Scientist: The target is a ribbon-helix-helix domain-containing protein from Alphaproteobacteria.
Target sequence: MTGTIVKRSIEIAGHRTSISLEDAFWAALKDIAAIEGKTLRALIAEIDSSRGGTNLSSAIRLRVLAHYRHP
Starting nanobody: EVQLVESGGGLVRAGGSLRLSCAASLRSSSLRIKVMGWFRQDPGKEREFVAAINMFTGRTSYPDSVKGRFTISKDNARNAVYLQMNNLKPEDTAVYYCAVVLVGSDSDNPWGYWGQGTQVTVSS

Here is the predicted structure of the unmutated complex.
Amino acid sequence: MTGTIVKRSIEIAGHRTSISLEDAFWAALKDIAAIEGKTLRALIAEIDSSRGGTNLSSAIRLRVLAHYRHP
Amino acid sequence: EVQLVESGGGLVRAGGSLRLSCAASLRSSSLRIKVMGWFRQDPGKEREFVAAINMFTGRTSYPDSVKGRFTISKDNARNAVYLQMNNLKPEDTAVYYCAVVLVGSDSDNPWGYWGQGTQVTVSS
């Protein structure tokens, strides 16, 4: 089992930010965006805007967890 | 690579019901559909998400504007989805488009294939 973290840079609302995620979480995030009818950028922007002081990568992992715990 | 055929649109009075159908034809046996869904658009406006279903898990998603009134369902054997639209309102008037997300899409917008659309008109 490999859980290699991949660092990705993305521009959200004019601000560049860094996201460090395992491929499985990145793939899950893309699946969530698809089922919610959103672009990946739009979904990340929503998470970023609502995370408060939480690290963005951590907020994404929590959002992925919440999605699969609550069908 | 994917051909989508919608049907079932039409004119209906407010409070009525319609059922939309969409069948997908895949050009290659290597292609697999992950998600199918419905969007709608009025002239001059942006396309609005209406419903989606994961073809593997059956998980569905709806925006608040249609939740409780619209139900998406699937038929994996036919690569088809259906949208049951109940308690229709004049604001549901739009062209309804079927769309698909293929397994393995890496695009920022995963919705890469679209049908021609079917008109739904709800009169007062």
Every structure and every binding effect discussed here is computed; none is measured.

Scientist: Numbering straight along each chain, the first step makes two edits to the binder: I53F in CDR2 and D108V in CDR3. Would you label the pair a gain, a loss or neutral for binding?

Colleague: Loss, and a large one by prediction, so the starting nanobody stays the working design. Before the edits, the binder's Asp108 forms a salt bridge with the target's Arg41, hydrogen-bonds to that residue's backbone and pairs backbone to backbone with Leu40. Ile53 only grazes the target's Ile35. With both edits, the model can't place the binder reliably, so there are no new contacts to read. A likely factor is that valine has no charge to offer Arg41, though I53F could also contribute.

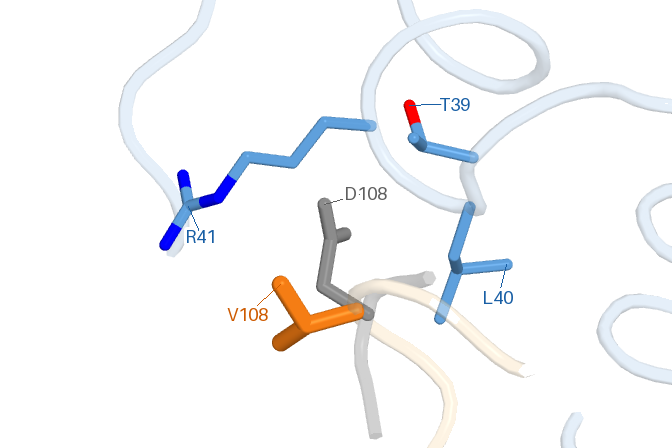
Close-up of D108V, with the variant laid onto the earlier design's pose: old side chain gray, new one orange, and target residues Thr39, Leu40 and Arg41 blue. Throughout, dashed lines are the polar contacts of just the one model drawn; the text follows the consensus of the predictions, so the two can differ.

Scientist: The next step edits CDR3 twice, with D106W and W111Y. If we introduce both, should we expect the binder to improve?

Colleague: Yes, improvement is predicted, and both edits carry forward into the working design. The old Asp106 has a salt bridge with the target's Lys30, while the new Trp106 makes only slight contact there. At 111, tyrosine does what tryptophan did: it packs against Ala34 and hydrogen-bonds to its backbone. Asp108 also loses its salt bridge with Arg41. On paper that is a net loss of contacts, so they don't explain the gain, and the two edits can't be separated.

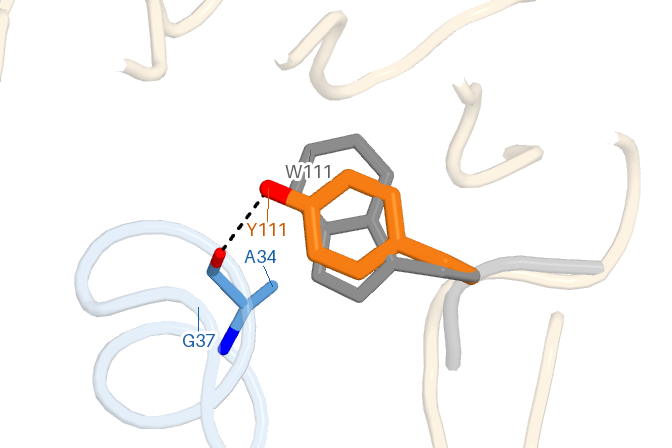
Close-up of W111Y, with the target's Ala34 and Gly37.

Scientist: Now three edits at once: A52W and R59N in CDR2, and W106E in CDR3. Is this variant worth synthesizing if the goal is tighter binding?

Colleague: No, it is predicted to bind far worse, and the working design is unchanged. In that design, Ala52 sits against the target's Ile35. Arg59 reaches His67, His70 and Pro71, with hydrogen bonds to His67 and to the backbone of both histidines. The variant gets no dependable pose. One plausible reason is size: tryptophan is far bulkier than alanine, and asparagine is shorter than arginine. The step doesn't say which edit matters most.

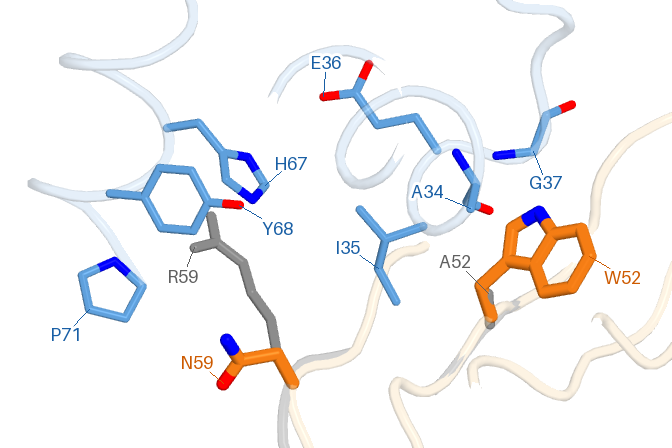
Close-up of R59N and A52W, with the variant laid onto the earlier design's pose, near the target's Ala34, Ile35, Glu36, Gly37, His67, Tyr68 and Pro71.

Scientist: The next pair is K34R in CDR1 and N54Y in CDR2. After these, does the binder attach to the target better than before?

Colleague: No, it is predicted to attach less well, so neither edit is kept. That is surprising at the edited positions. Arg34 keeps lysine's salt bridge with the target's Asp31 and also packs against it. Asn54 barely met Ile35, whereas Tyr54 packs on Asp31 and Ile35 and hydrogen-bonds to His67. Elsewhere in CDR3, Val101 loses its packing on Ala34 and Asn109 loses its packing on Thr39. Those losses may offset the gains, but the contacts alone don't settle it.

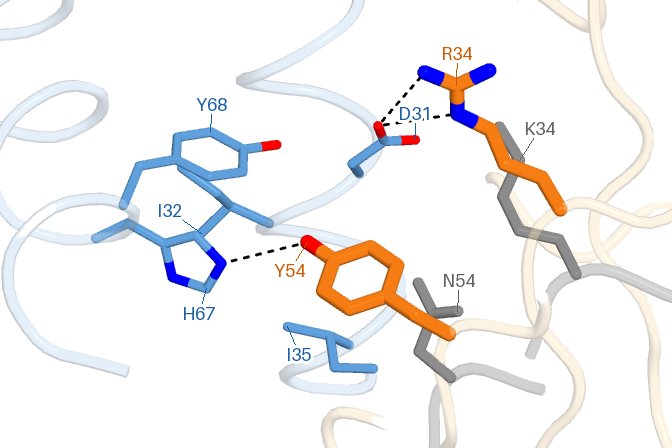
Close-up of N54Y and K34R, with the target's Asp31, Ile32, Ile35, His67 and Tyr68.

Scientist: Suppose the same K34R and N54Y come with a third edit, V103A in CDR3. How would that binder fare relative to the working design?

Colleague: Likely better, by prediction, and all three edits join the working design. Arg34 and Tyr54 again engage Asp31, and Tyr54 also packs on Ile35. Ala103 itself only brushes Lys30, but its neighbors change: the backbone of Leu102 now hydrogen-bonds to Lys30, and Trp106 packs on Arg8 and Leu40. Since the previous step lacked only V103A, that edit accounts for the turnaround in this setting. Perhaps the smaller side chain lets the loop settle more favorably.

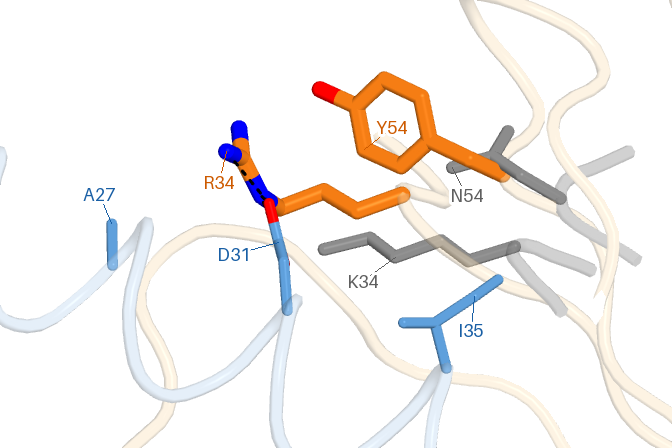
Close-up of N54Y and K34R, with the target's Ala27, Asp31 and Ile35.

Scientist: Two neighbors in CDR2 change next, A52T and I53P. Gain, loss or neutral?

Colleague: Loss, predicted to be large; the working design stands. Ala52 packs on the target's Ile35, and Ile53 touches the same residue lightly. With threonine and proline there, the model gives no pose to trust. Threonine brings a polar group to a greasy contact and proline stiffens the backbone, so either could be at fault.

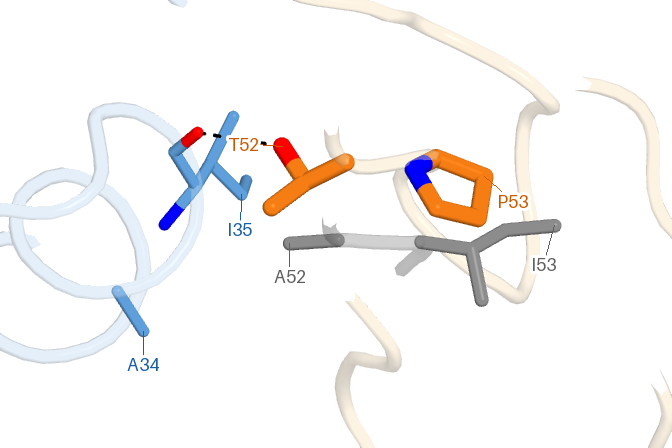
Close-up of A52T and I53P, with the target's Ala34 and Ile35.

Scientist: Staying in CDR2, if we introduce A52Y and Y54M, should we expect improvement?

Colleague: No, a steep decline is predicted, and neither edit is kept. The working design has small Ala52 against Ile35 and Tyr54 packed on both Asp31 and Ile35. The variant's placement is too uncertain to interpret. The pair puts a large ring where a small side chain sat and removes one where it was in use, which may be the trouble, but the two effects can't be told apart.

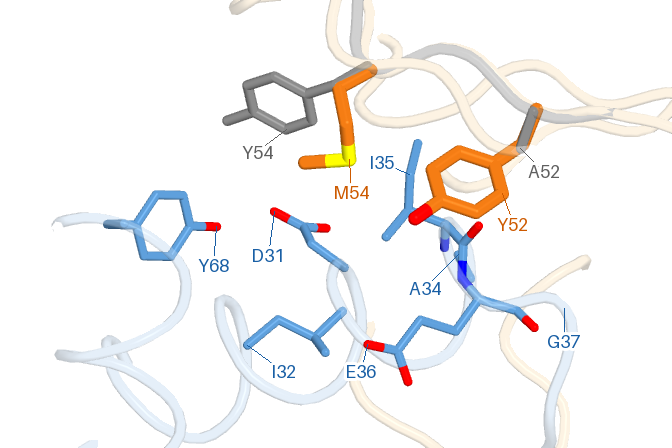
Close-up of A52Y and Y54M, with the variant laid onto the earlier design's pose, near the target's Asp31, Ile32, Ala34, Ile35, Glu36, Gly37 and Tyr68.

Scientist: Next come R34S in CDR1, R59S in CDR2 and G104V in CDR3. Is that variant worth making for tighter binding?

Colleague: No, it probably binds worse, according to the prediction, and the working design holds. Ser34 keeps a hydrogen bond to Asp31 but not arginine's salt bridge. Ser59 barely reaches Ile35, where Arg59 held His67 and Pro71. Residue 104 touches Lys30 only lightly either way. The backbone of Ala103 gains a hydrogen bond to Lys30, while Ser105 loses its own. Losing two long, charged side chains fits the decline, though no single edit is isolated.

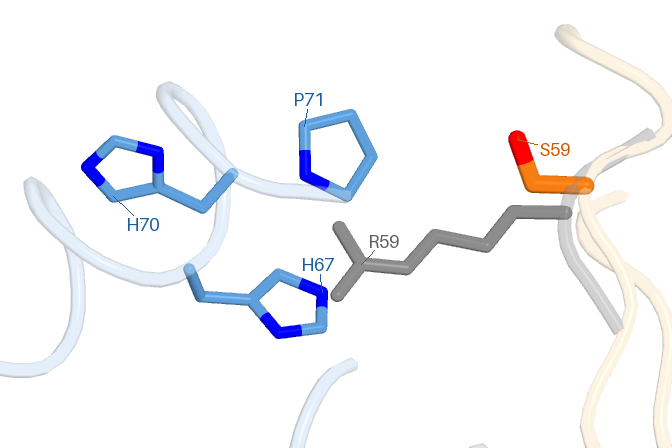
Close-up of R59S, with the target's His67, His70 and Pro71.

Scientist: Then Y54G in CDR2 with Y111V in CDR3. Does the binder attach better than before?

Colleague: No, much less well by prediction, so both tyrosines stay. Tyr54 packs on Asp31 and Ile35; Tyr111 packs on Ala34 and hydrogen-bonds to its backbone. The edited binder has no pose firm enough to compare. Neither glycine nor valine has an aromatic ring or a side-chain hydroxyl, so the probable cost is contact at both places.

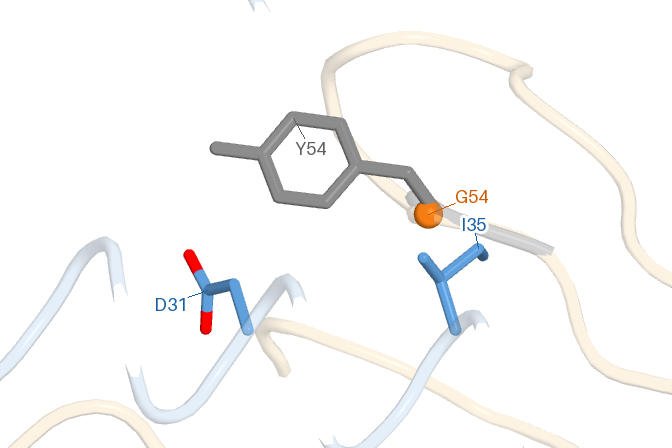
Close-up of Y54G, with the variant laid onto the earlier design's pose, near the target's Asp31 and Ile35.

Scientist: If the binder carried A52V in CDR2 plus G104E and S107F in CDR3, how would it fare against the working design?

Colleague: Likely far worse, the model says, and nothing carries forward. The binder shifts to a different pose. There, Val52 only skims Ile35 and Glu36, Glu104 has no lasting contact, and Phe107 lightly touches Asp31, where Ser107 had brushed Leu40. The added bulk in both loops may disfavor the old arrangement, but the step can't show which edit moves the binder.

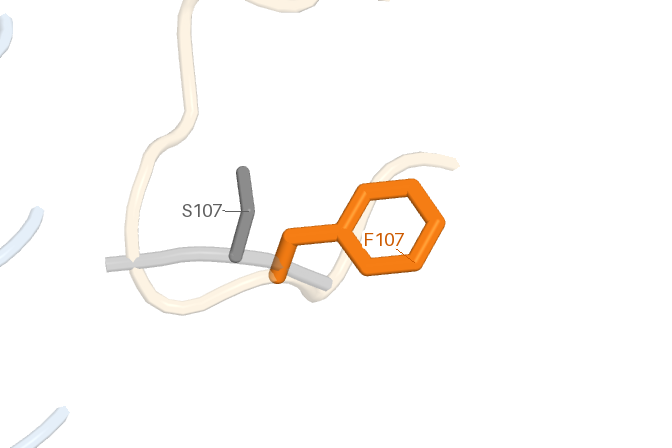
Close-up of S107F, with the old binder laid onto the new pose and no target residue near enough to be drawn.

Scientist: Three more: V35Y in CDR1, Y54K in CDR2 and Y111F in CDR3. Gain, loss or neutral?

Colleague: Loss, again predicted to be large, and the working design is untouched. Val35 packs on Ala34, Tyr54 on Asp31 and Ile35, and Tyr111 packs on Ala34 while hydrogen-bonding to its backbone. The model has no confidence in where the variant sits. Phenylalanine keeps the ring at 111 but lacks the hydroxyl, so a lost hydrogen bond is one candidate cause among three edits.

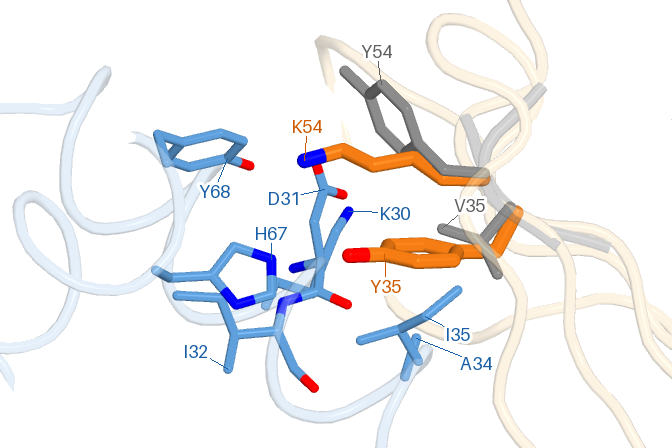
Close-up of Y54K and V35Y, with the variant laid onto the earlier design's pose, near the target's Lys30, Asp31, Ile32, Ala34, Ile35, His67 and Tyr68.

Scientist: Now T57S and G58P, side by side in CDR2. Should we expect these to improve the binder?

Colleague: Yes, improvement is predicted, and both edits enter the working design. Neither position has steady contact with the target before or after. The change appears next door, where the binder's Phe56 now packs on Asp31. Proline is more rigid than glycine, so it may help hold this loop in a useful shape, but that is an inference, and the pair was not split.

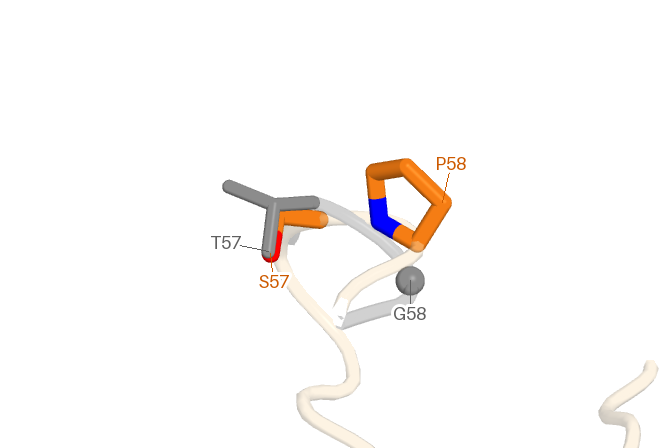
Close-up of T57S and G58P, with no target residue near enough to be drawn.

Scientist: Next, A52V and Y54A, both in CDR2. Worth synthesizing for tighter binding?

Colleague: No, the prediction is far weaker binding, and the working design remains. Val52 still packs on Ile35, as alanine did. Tyr54 had packed on Asp31 and Ile35 and hydrogen-bonded to His67 and to the backbone of Asp31; Ala54 merely grazes Ile35. Phe56 also comes off Asp31, though Val35 now packs on Ile35. The loss of the tyrosine's ring and hydroxyl looks the likelier cause, without clearing A52V.

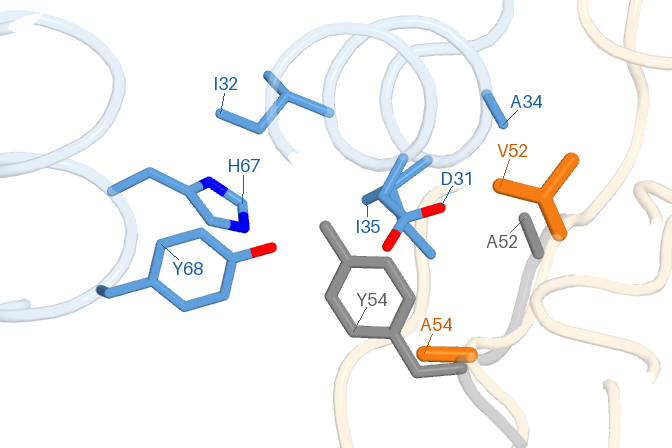
Close-up of Y54A and A52V, with the target's Asp31, Ile32, Ala34, Ile35, His67 and Tyr68.

Scientist: With R34W in CDR1 and Y111K in CDR3, does the binder attach better than before?

Colleague: No, far less well by prediction, so both edits are dropped. Arg34 has its salt bridge with Asp31, and Tyr111 its packing and backbone hydrogen bond at Ala34. No credible pose emerges for the variant. Tryptophan can't replace arginine's positive charge, and lysine is not aromatic, so each edit removes something the working design uses.

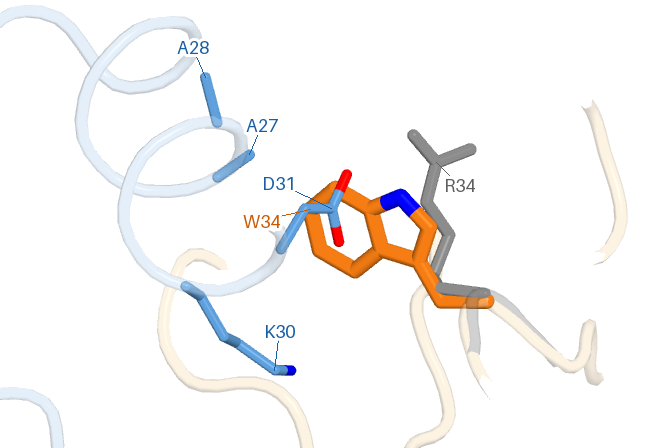
Close-up of R34W, with the variant laid onto the earlier design's pose, near the target's Ala27, Ala28, Lys30 and Asp31.

Scientist: And if it carried R34F in CDR1 and S105Y in CDR3, how would it compare with the working design?

Colleague: Likely far worse, as modelled, and the working design stays. The binder moves to another pose, in which Phe34 packs on His67 and His70 instead of pairing with Asp31. Ser105 had hydrogen-bonded to Lys30 through both its side chain and its backbone; Tyr105 has no steady contact. The lost charge at 34 may matter, but S105Y could equally drive the shift.

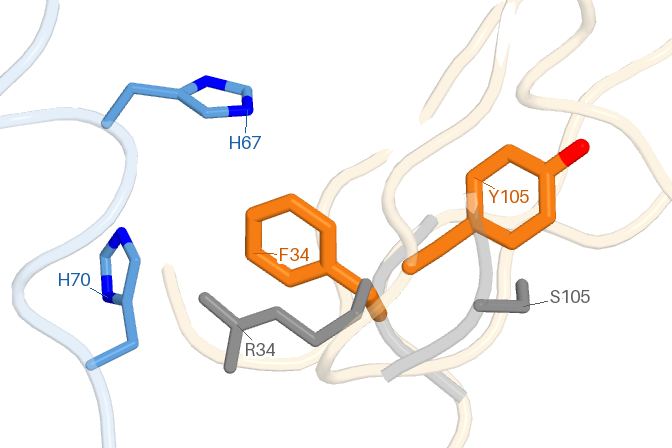
Close-up of R34F and S105Y, with the old binder laid onto the new pose, near the target's His67 and His70.

Scientist: The next step combines I53F in CDR2 with W106E and D108E in CDR3. Gain, loss or neutral?

Colleague: Loss, and a large one by prediction; none of the three is kept. Trp106 had packed on Arg8, Trp26 and Leu40, while Glu106 holds nothing steadily. Glu108 keeps the backbone pairing with Leu40 and forms a salt bridge with Arg41, but gives up its packing on Thr39 and its hydrogen bond to Arg41's backbone. Phe53 finds no stable partner. Losing the large aromatic surface at 106 is a reasonable suspect, not a proven one.

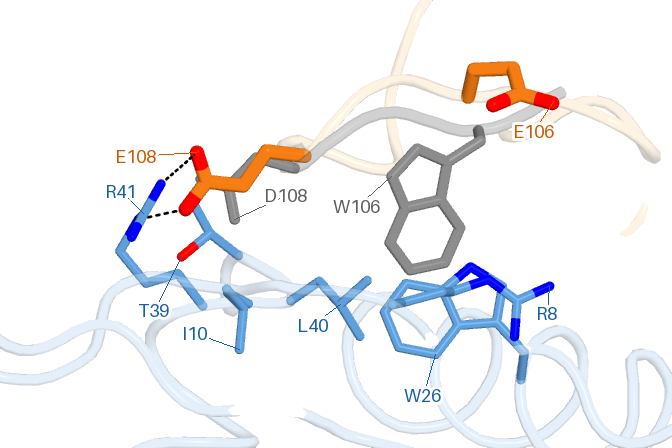
Close-up of D108E and W106E, with the target's Arg8, Ile10, Trp26, Thr39, Leu40 and Arg41.

Scientist: Which design is best overall?

Colleague: The one reached with T57S and G58P, predicted to bind far better than the start. It carries K34R, N54Y, T57S, G58P, V103A, D106W and W111Y.
Best design: EVQLVESGGGLVRAGGSLRLSCAASLRSSSLRIRVMGWFRQDPGKEREFVAAIYMFSPRTSYPDSVKGRFTISKDNARNAVYLQMNNLKPEDTAVYYCAVVLAGSWSDNPYGYWGQGTQVTVSS

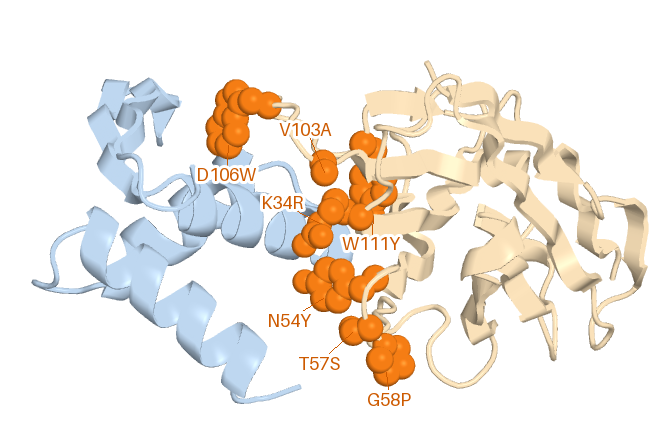
The whole final complex, with the target pale blue, the binder pale orange, and the side chains that differ from the start shown as orange spheres.

Scientist: So what does this target want from a binder?

Colleague: The predictions favor a positive charge at binder position 34, facing the target's Asp31. Lysine and arginine both serve, while serine, tryptophan and phenylalanine appear only in losing steps. At 54 they favor tyrosine, which reaches Asp31, Ile35 and His67; methionine, glycine, lysine and alanine all came with large losses. Still, N54Y with K34R paid off only once V103A joined them, and that is the one clearly isolated effect.

Against Ile35, small, nonpolar Ala52 is the safe choice, since tryptophan, threonine, tyrosine and valine all accompanied large losses. Arg59 suits the His67 and Pro71 edge better than the shorter asparagine or serine. Position 111 seems to want an aromatic side chain that can also hydrogen-bond to Ala34's backbone: tryptophan and tyrosine fit, whereas valine, phenylalanine and lysine each lack one of those features.

In CDR3, keep Trp106 over Arg8, Trp26 and Leu40, and Asp108 beside Leu40 and Arg41. Glutamate at 106, and valine or glutamate at 108, appear only in losing steps. Small, polar Ser105 suits Lys30. Avoid phenylalanine or proline at 53. Most of these warnings come from combined edits, so they are leanings rather than verdicts on single residues. Phe49, Ser61 and Pro110 also touch the target but were never varied. Finally, positions 57 and 58 show that residues without direct contact can still matter, perhaps by shaping the loop.